# Designing a minibinder against an RNA-binding S4 domain-containing protein

The target is an RNA-binding S4 domain-containing protein from the Terrabacteria group.

Target sequence: MAARDFPVTGGWITLGQALKRLGYVETGGQAKAWLAASAGQVLVNGQPETRRGRKLRPGDTFTVAGETFHCTEGSPAQEGGNSFPPVNVPGRSPVEGF

Starting binder sequence: QKEEDFRDMIDEAKDIIEGIKAEPGKTKEELREEMRRDMRIFMYNEFNYYNKKVGSSGEPFTEEDLEEFESIAEELIEEILNQ

Co-folded model of the target and the binder:
Amino acid sequence: MAARDFPVTGGWITLGQALKRLGYVETGGQAKAWLAASAGQVLVNGQPETRRGRKLRPGDTFTVAGETFHCTEGSPAQEGGNSFPPVNVPGRSPVEGF
Amino acid sequence: QKEEDFRDMIDEAKDIIEGIKAEPGKTKEELREEMRRDMRIFMYNEFNYYNKKVGSSGEPFTEEDLEEFESIAEELIEEILNQ
């Protein structure tokens, strides 16, 4: 099956965040329950995953609900008028000190 | 609703921090820095997604909420590391 692109901004998102963005759940608590009920059918990079906190980075692949997604580098485009600064701004970079 | 979502984000943050603590072969300082870094990324992703979703129809998270999250996250990090 060809994987669908799934843009990731900010370096990574969690599997729980991905489920919310795909519309399978509305909250992180619902994501946790959804993943527990879907044990064995959710894969990240071909391996079973049940934790909502699993990080998905550009280049990762995940499978949920029978569909496979390929995480791509997303644009940090504006997401409405209430966007916060990206994590990578000077003085707040999460990679500072590499 | 906004308050419930904020609380759910804190519960998710706690799960992430506990997962990092369980990583073998790292010093406490290495874990603390990883936890801080991940909380900033998580906060960015969650707050921006939530504010985009509510648009002009709901009450968005503000800079005050961001500051509150950062404070709570720092307390969680120290609490978990000092268990």

All structures and effects on binding described here are computed predictions, not laboratory measurements.

## G19L

In your view, is G19L a gain or a loss for predicted binding?

Prediction: Seemingly a gain.

G19, in the binder's first helix, has no side chain and no steady contact with the target. Leucine reaches target R51 and G53, so it probably helps by covering unused surface, and it also suits a helix better than glycine. Elsewhere, binder E46 gains a salt bridge to target R21, while binder K52 leaves target E79. G19L becomes part of the parent sequence, the best design so far.

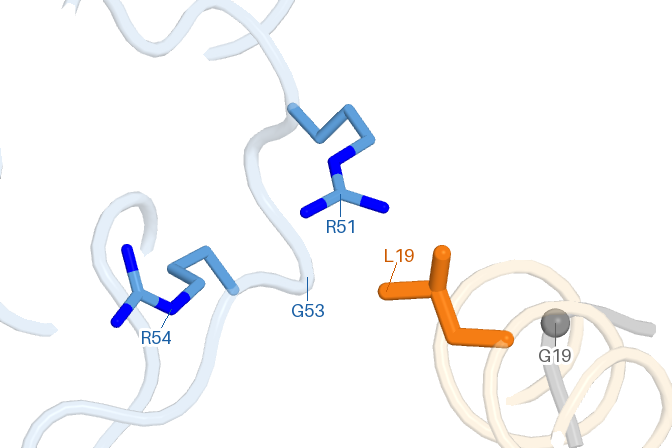
G19L beside target R51, G53 and R54, with the old residue in gray, the new side chain in orange and target residues in blue. In every panel, a dashed line is a polar contact in that particular model; the text counts only contacts that most of the models share.

## F42I and F47Y

Which word fits the modelled binding of the candidate with F42I and F47Y: stronger or weaker?

Prediction: Much weaker.

Both positions lie in the binder's second helix. F42 rests against target Q17, whereas isoleucine meets target W12. Binder F47 lies against target F84, but tyrosine finds no lasting partner. The binder also shifts on the target. The two phenylalanines may help seat this helix, though their roles cannot be separated here. Neither substitution is kept.

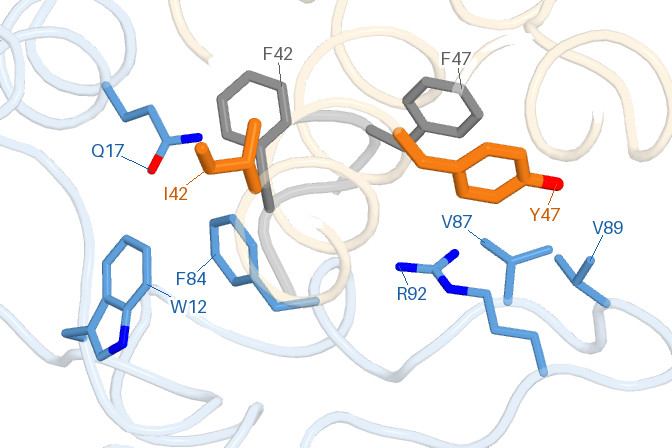
F42I and F47Y among target residues including W12, Q17 and F84.

## Y44F and Y49L

Is the candidate with Y44F and Y49L expected to bind worse than the parent sequence?

Prediction: No, it binds better.

On the second helix, Y44 touches target F84 and V87, and phenylalanine keeps only F84. Leucine at 49 gives up the tyrosine's hydrogen bond to the backbone of target K20, but fits against target Q17 as well as R21. Binder F42 also gains contact with target W12 and a backbone hydrogen bond to target Q17. A snugger fit may explain the gain, which belongs to the pair. Both substitutions carry forward.

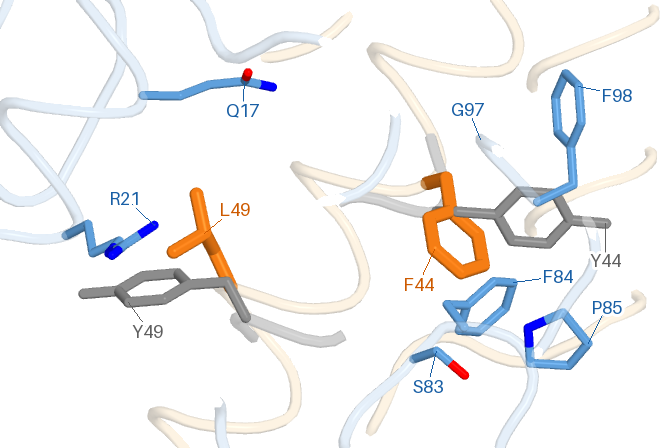
Y44F and Y49L near target Q17, R21, F84 and P85.

## D11S and L19D

Would you expect D11S with L19D to loosen the binder's hold?

Prediction: No, the hold is about the same.

In the first helix, D11 hydrogen-bonds to target R52 through backbone, and serine also bonds to that arginine. Aspartate at 19 exchanges leucine's packing against target R51 and G53 for a salt bridge with R51. Arginine offers both a hydrocarbon stem and a charged tip, so this may be an even trade. The parent sequence stays unchanged.

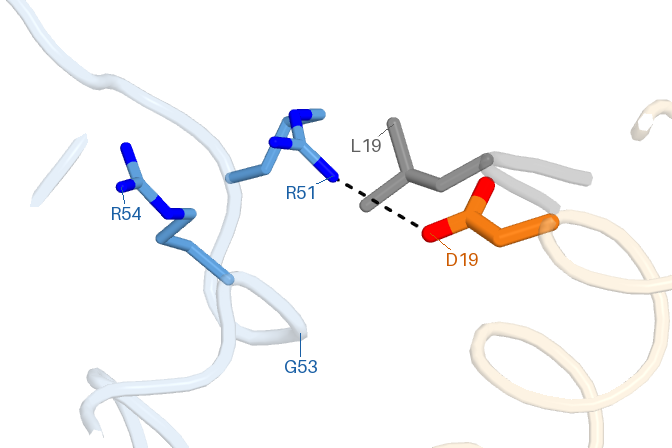
L19D beside target R51, G53 and R54.

## I41N

How would you characterise the computed effect of I41N on binding?

Prediction: Unfavourable; binding suffers.

I41, on the second helix, leans on target W12. Asparagine still touches W12 and adds a hydrogen bond to its backbone, but binder F42 loses contact with that tryptophan and binder R40 with target F98. The new bond apparently does not repay the loss of a bulkier neighbour for the ring. I41 stays.

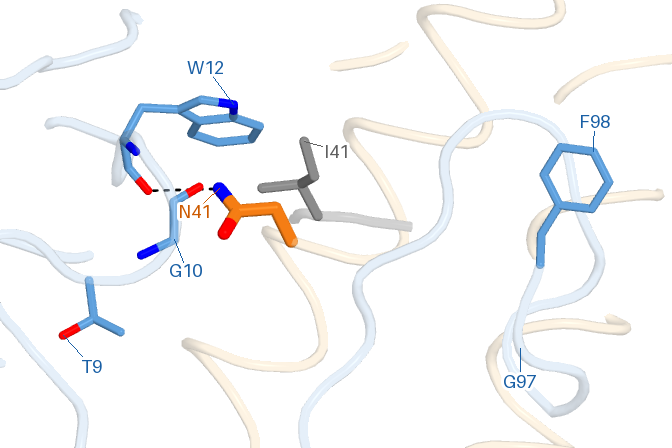
I41N with target G10, W12 and F98.

## E3R

Is E3R an improvement over the parent sequence in predicted binding?

Prediction: No, it is on par.

Neither glutamate nor arginine at this early position in the first helix holds a steady target contact, which probably explains why reversing the charge matters so little. The binder does shift, and its E12 slips off target G28. E3R is not retained.

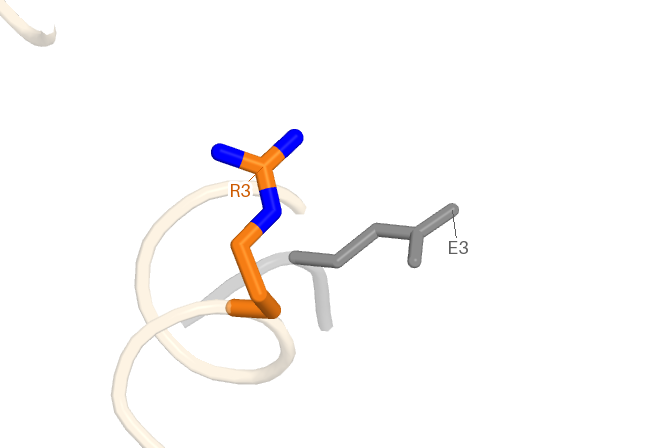
E3R, with no target residue near enough to be drawn.

## D15V

Would you call D15V a gain or a loss for modelled binding?

Prediction: Seemingly a large loss.

D15, in the first helix, forms a salt bridge with target R52. Valine has no charge to offer and only grazes target G53. The backbone hydrogen bond between binder D11 and target R52 also disappears, suggesting that the aspartate secures a wider set of contacts around this arginine. The parent sequence keeps D15.

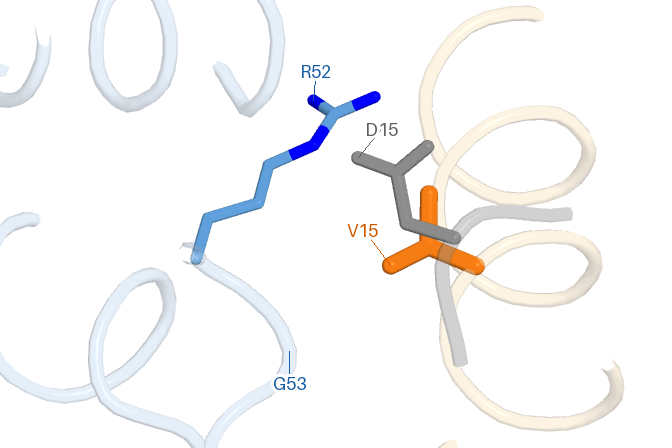
D15V next to target R52 and G53.

## E12R and N48K

With E12R and N48K, is binding predicted to be stronger or weaker?

Prediction: Far weaker.

In the parent sequence, first-helix E12 pairs with the charge of target K20 and touches target G28 and R52. Second-helix N48 nestles against target S83 and F84 and hydrogen-bonds to the latter's backbone. The candidate cannot be placed reliably on the target, so its contacts are unknown. Adding positive charge opposite a basic surface is a plausible cause, but neither substitution is tested alone. Both are dropped.

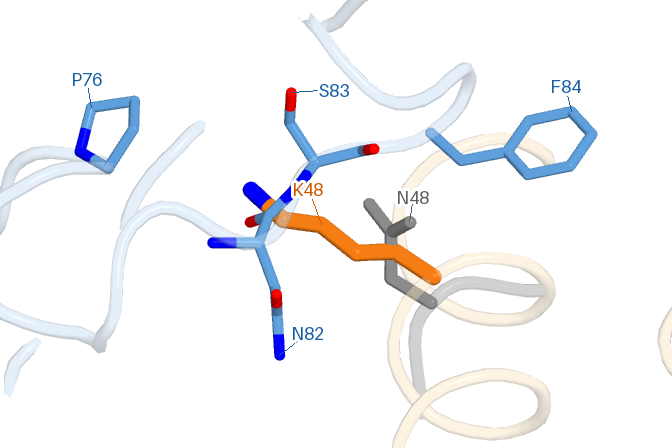
N48K laid onto the earlier design's pose, near target N82, S83 and F84.

## D5Y

Is the D5Y candidate computed to bind worse than the parent sequence?

Prediction: No, better.

D5, in the first helix, only brushes target T27. The longer tyrosine reaches target K20 and hydrogen-bonds to it, and binder N45 gains a hydrogen bond to target Q17. These additions seem to outweigh some lost packing, including that of binder E12 against target G28 and binder F42 against target W12. D5Y joins the parent sequence.

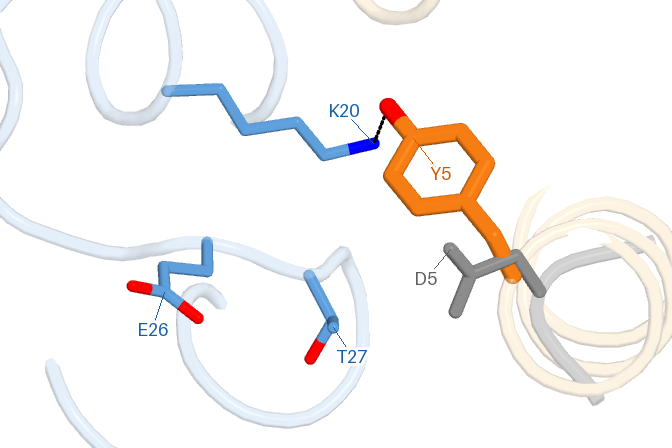
D5Y with target K20, E26 and T27.

## D38F and F44Y

Do you expect D38F with F44Y to loosen the hold on the target?

Prediction: Yes, it loosens greatly.

D38, on the second helix, touches target W12 and forms a salt bridge with target K55. Phenylalanine contacts target W12 and T14 but cannot replace the charge pair. At binder position 44, tyrosine loses phenylalanine's packing against target F84 and P85. The hydrogen bonds from binder Y5 to target K20 and binder N45 to target Q17 also go. Either substitution could be responsible, and neither is kept.

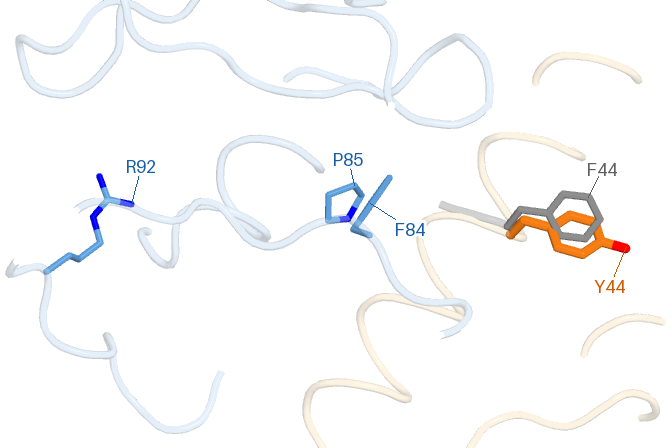
F44Y near target F84, P85 and R92.

## D11S and L49E

What effect are D11S and L49E together predicted to have on binding?

Prediction: Strongly unfavourable.

Serine at 11 preserves the backbone hydrogen bond to target R52 and adds another bond to it. Glutamate at 49 abandons leucine's packing against target Q17 and R21 and sits near target E79, which is also negative. Lost packing and repulsion make L49E the likelier cause, especially as D11S is tolerated alongside L19D, but this remains an inference. The pair is set aside.

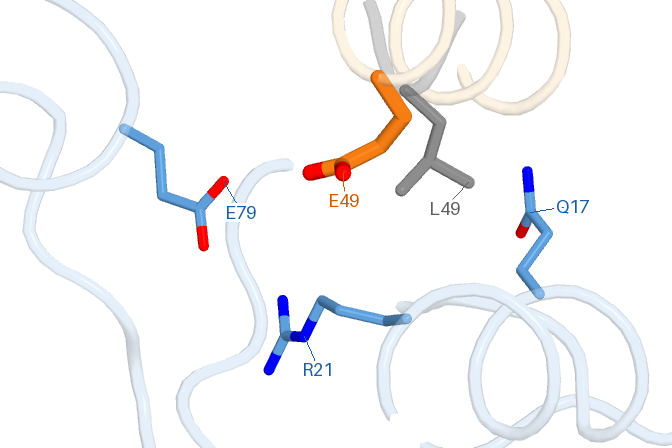
L49E with target Q17, R21 and E79.

## I41L and F44Y

Do I41L and F44Y improve on the parent sequence's modelled binding?

Prediction: No, they are a long step backward.

The local contacts explain little: leucine keeps target W12 and adds target G10, while tyrosine still meets target F84 and P85. Farther away, binder Y5 loses its bond to target K20, and binder N45 and L49 each lose a contact with target Q17. The same losses accompany D38F with F44Y, which casts suspicion on the shared tyrosine without isolating it. The parent sequence stands.

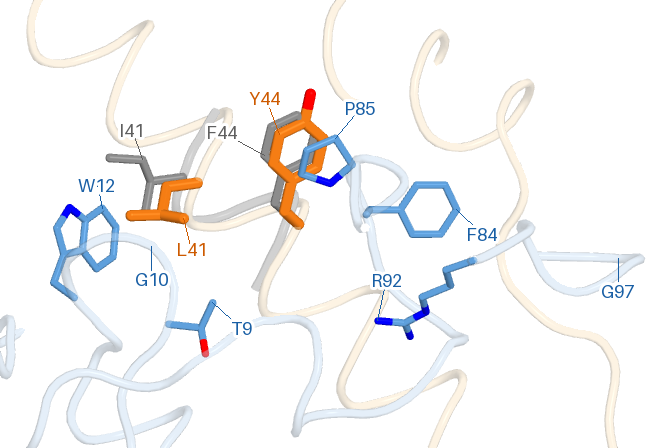
I41L and F44Y near target G10, W12, F84 and P85.

## N45T and K53R

Do N45T and K53R strike you as a gain or a loss for computed binding?

Prediction: Apparently a gain.

On the second helix, N45 hydrogen-bonds to target Q17 and the backbone of target W12. Threonine gives up both bonds but retains the packing against target I13 and Q17. Binder K53 has no stable partner, whereas arginine there lies against target E26. That added contact may help, as may a less polar residue at 45, but their shares are unknown. Both substitutions enter the parent sequence.

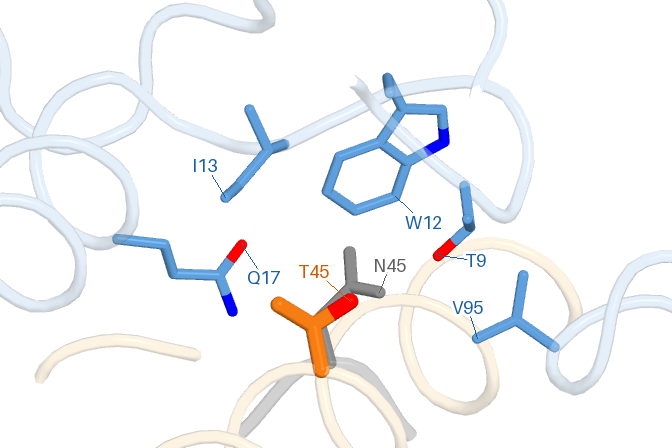
N45T beside target W12, I13 and Q17.

## F44R

Does F44R make predicted binding stronger or weaker?

Prediction: Neither; it is about equal.

Binder F44 sits against target F84 and P85, while arginine only skims target F84 and V87. This packing therefore seems dispensable, and its loss alone is unlikely to explain the result for D38F with F44Y. With no gain from the substitution, F44 stays.

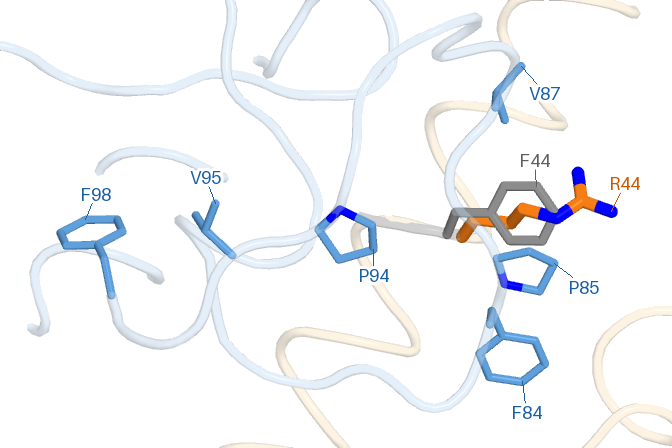
F44R near target F84, P85 and V87.

## D8Y and L49Y

Is the candidate with D8Y and L49Y modelled as a worse binder than the parent sequence?

Prediction: Yes, far worse.

D8, in the first helix, hydrogen-bonds to the backbone of target G28 and G29, a job well suited to a short carboxylate. Tyrosine still touches target G28 but bonds to target K20 instead. At binder position 49, leucine contacts target Q17, K20 and R21, and tyrosine retains only K20. The binder shifts, perhaps to accommodate the larger rings. Neither substitution carries forward.

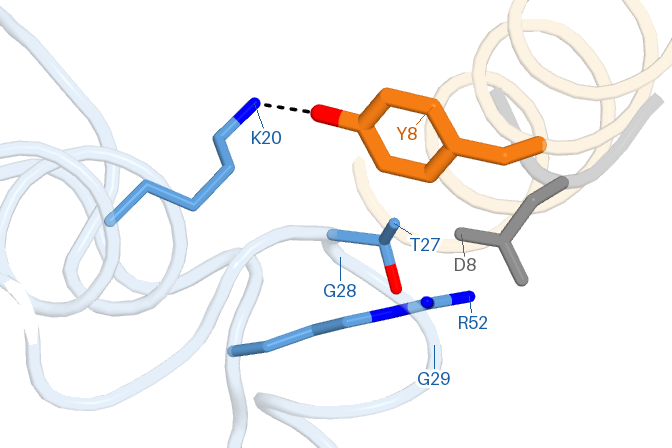
D8Y with target K20, G28 and G29.

## D15E and F44R

Would you expect the binder's hold to slacken with D15E and F44R?

Prediction: Yes, it loosens.

Glutamate at 15 keeps the salt bridge to target R52 and adds one to target K32, while arginine at 44 leaves target F84 and P85. Along the first helix, however, binder D11, I16 and L19 lose contacts with target R52, T14 and R51, respectively. Since F44R alone is neutral, glutamate's extra length is the likelier problem. The parent sequence is retained.

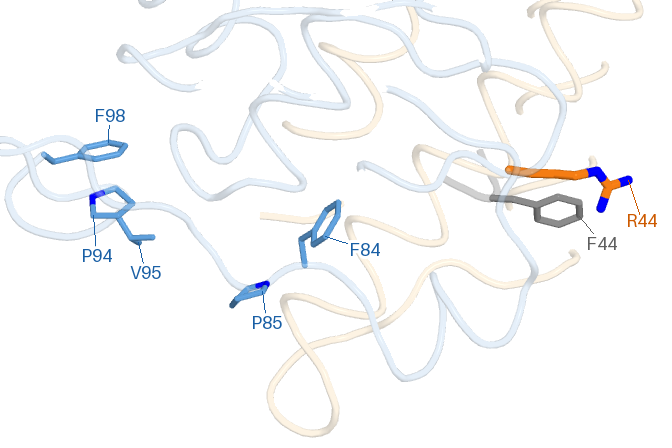
F44R with target F84, P85 and F98.

## I41H and F44R

How would you describe the modelled effect of I41H with F44R?

Prediction: Neutral; binding is essentially unaltered.

Like isoleucine, histidine at 41 lies against target W12, and it adds a bond to that residue's backbone and contact with target G10. Arginine at 44 meets target P86 in place of F84 and P85. Histidine's ring may supply bulk that asparagine lacks, so a polar residue at 41 need not be costly. The pair is not adopted.

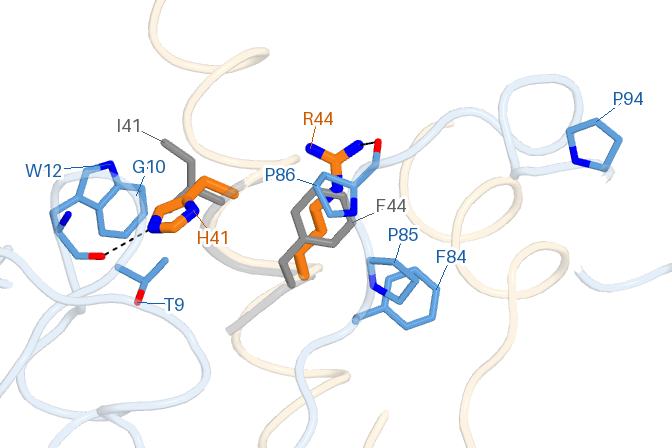
I41H and F44R near target G10, W12, F84 and P86.

## E12S and R37H

Are E12S and R37H expected to improve binding over the parent sequence?

Prediction: No, the two designs are on par.

Serine at 12 loses glutamate's salt bridge to target K20 but hydrogen-bonds to target R52. Binder D11 also gains a salt bridge to that arginine, which may compensate. On the second helix, R37 has no steady contact, and histidine makes only a glancing one with target F98. Neither substitution is kept.

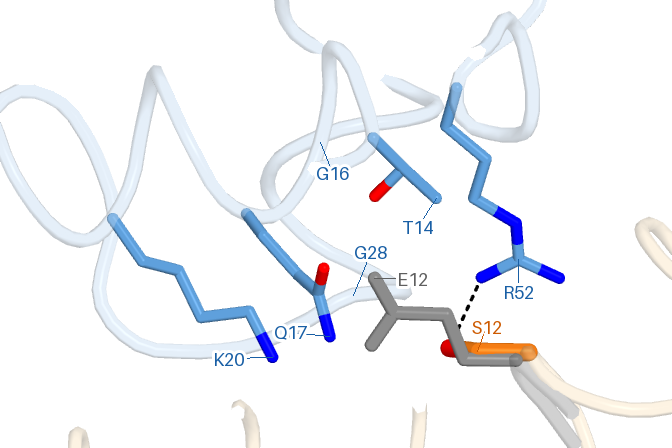
E12S with target K20, G28 and R52.

## What this target wants from a binder

The best design overall carries D5Y, G19L, Y44F, N45T, Y49L and K53R. It is predicted to bind far better than the starting design, with a confidently modelled interface.

Final binder sequence: QKEEYFRDMIDEAKDIIELIKAEPGKTKEELREEMRRDMRIFMFTEFNLYNKRVGSSGEPFTEEDLEEFESIAEELIEEILNQ

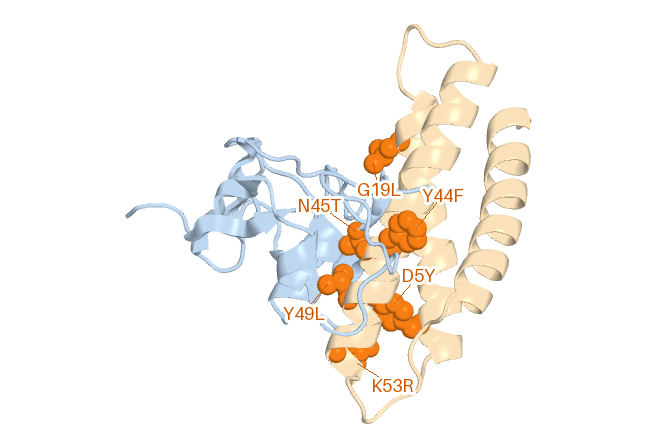
The whole final complex, with the target in pale blue, the binder in pale orange and side chains that differ from the start as orange spheres.

On the binder's first helix, the predictions favour short acidic side chains at 15, pairing with target R52, and probably at 8, bonding to the backbone of target G28 and G29. Binder E12 pairs with target K20, though serine is tolerated there alongside R37H. On either side of this acidic stretch, added reach helps: tyrosine at 5 finds target K20, and leucine at 19 covers target R51 and G53. Aspartate at 19 does about as well when paired with D11S.

On the second helix, the predictions favour packing supported by polar contacts. Binder D38 and a bulky residue at 41 meet target W12, and binder E34 and D38 pair with target K55. Binder F42, T45, E46 and L49 surround target Q17, binder F47 and N48 engage target F84, and binder R53 reaches target E26. Position 44 accepts phenylalanine or arginine.

The clearest substitutions to avoid are D15V and, less severely, I41N. Evidence from pairs is less certain, but it argues against lengthening D15, introducing positive charges at 12 and 48, placing glutamate at 49, replacing F42 and F47 together, and putting phenylalanine at 38 or tyrosine at 8, 44 or 49. An added hydrogen bond or salt bridge does not guarantee better predicted binding, so check what happens to the contacts around it.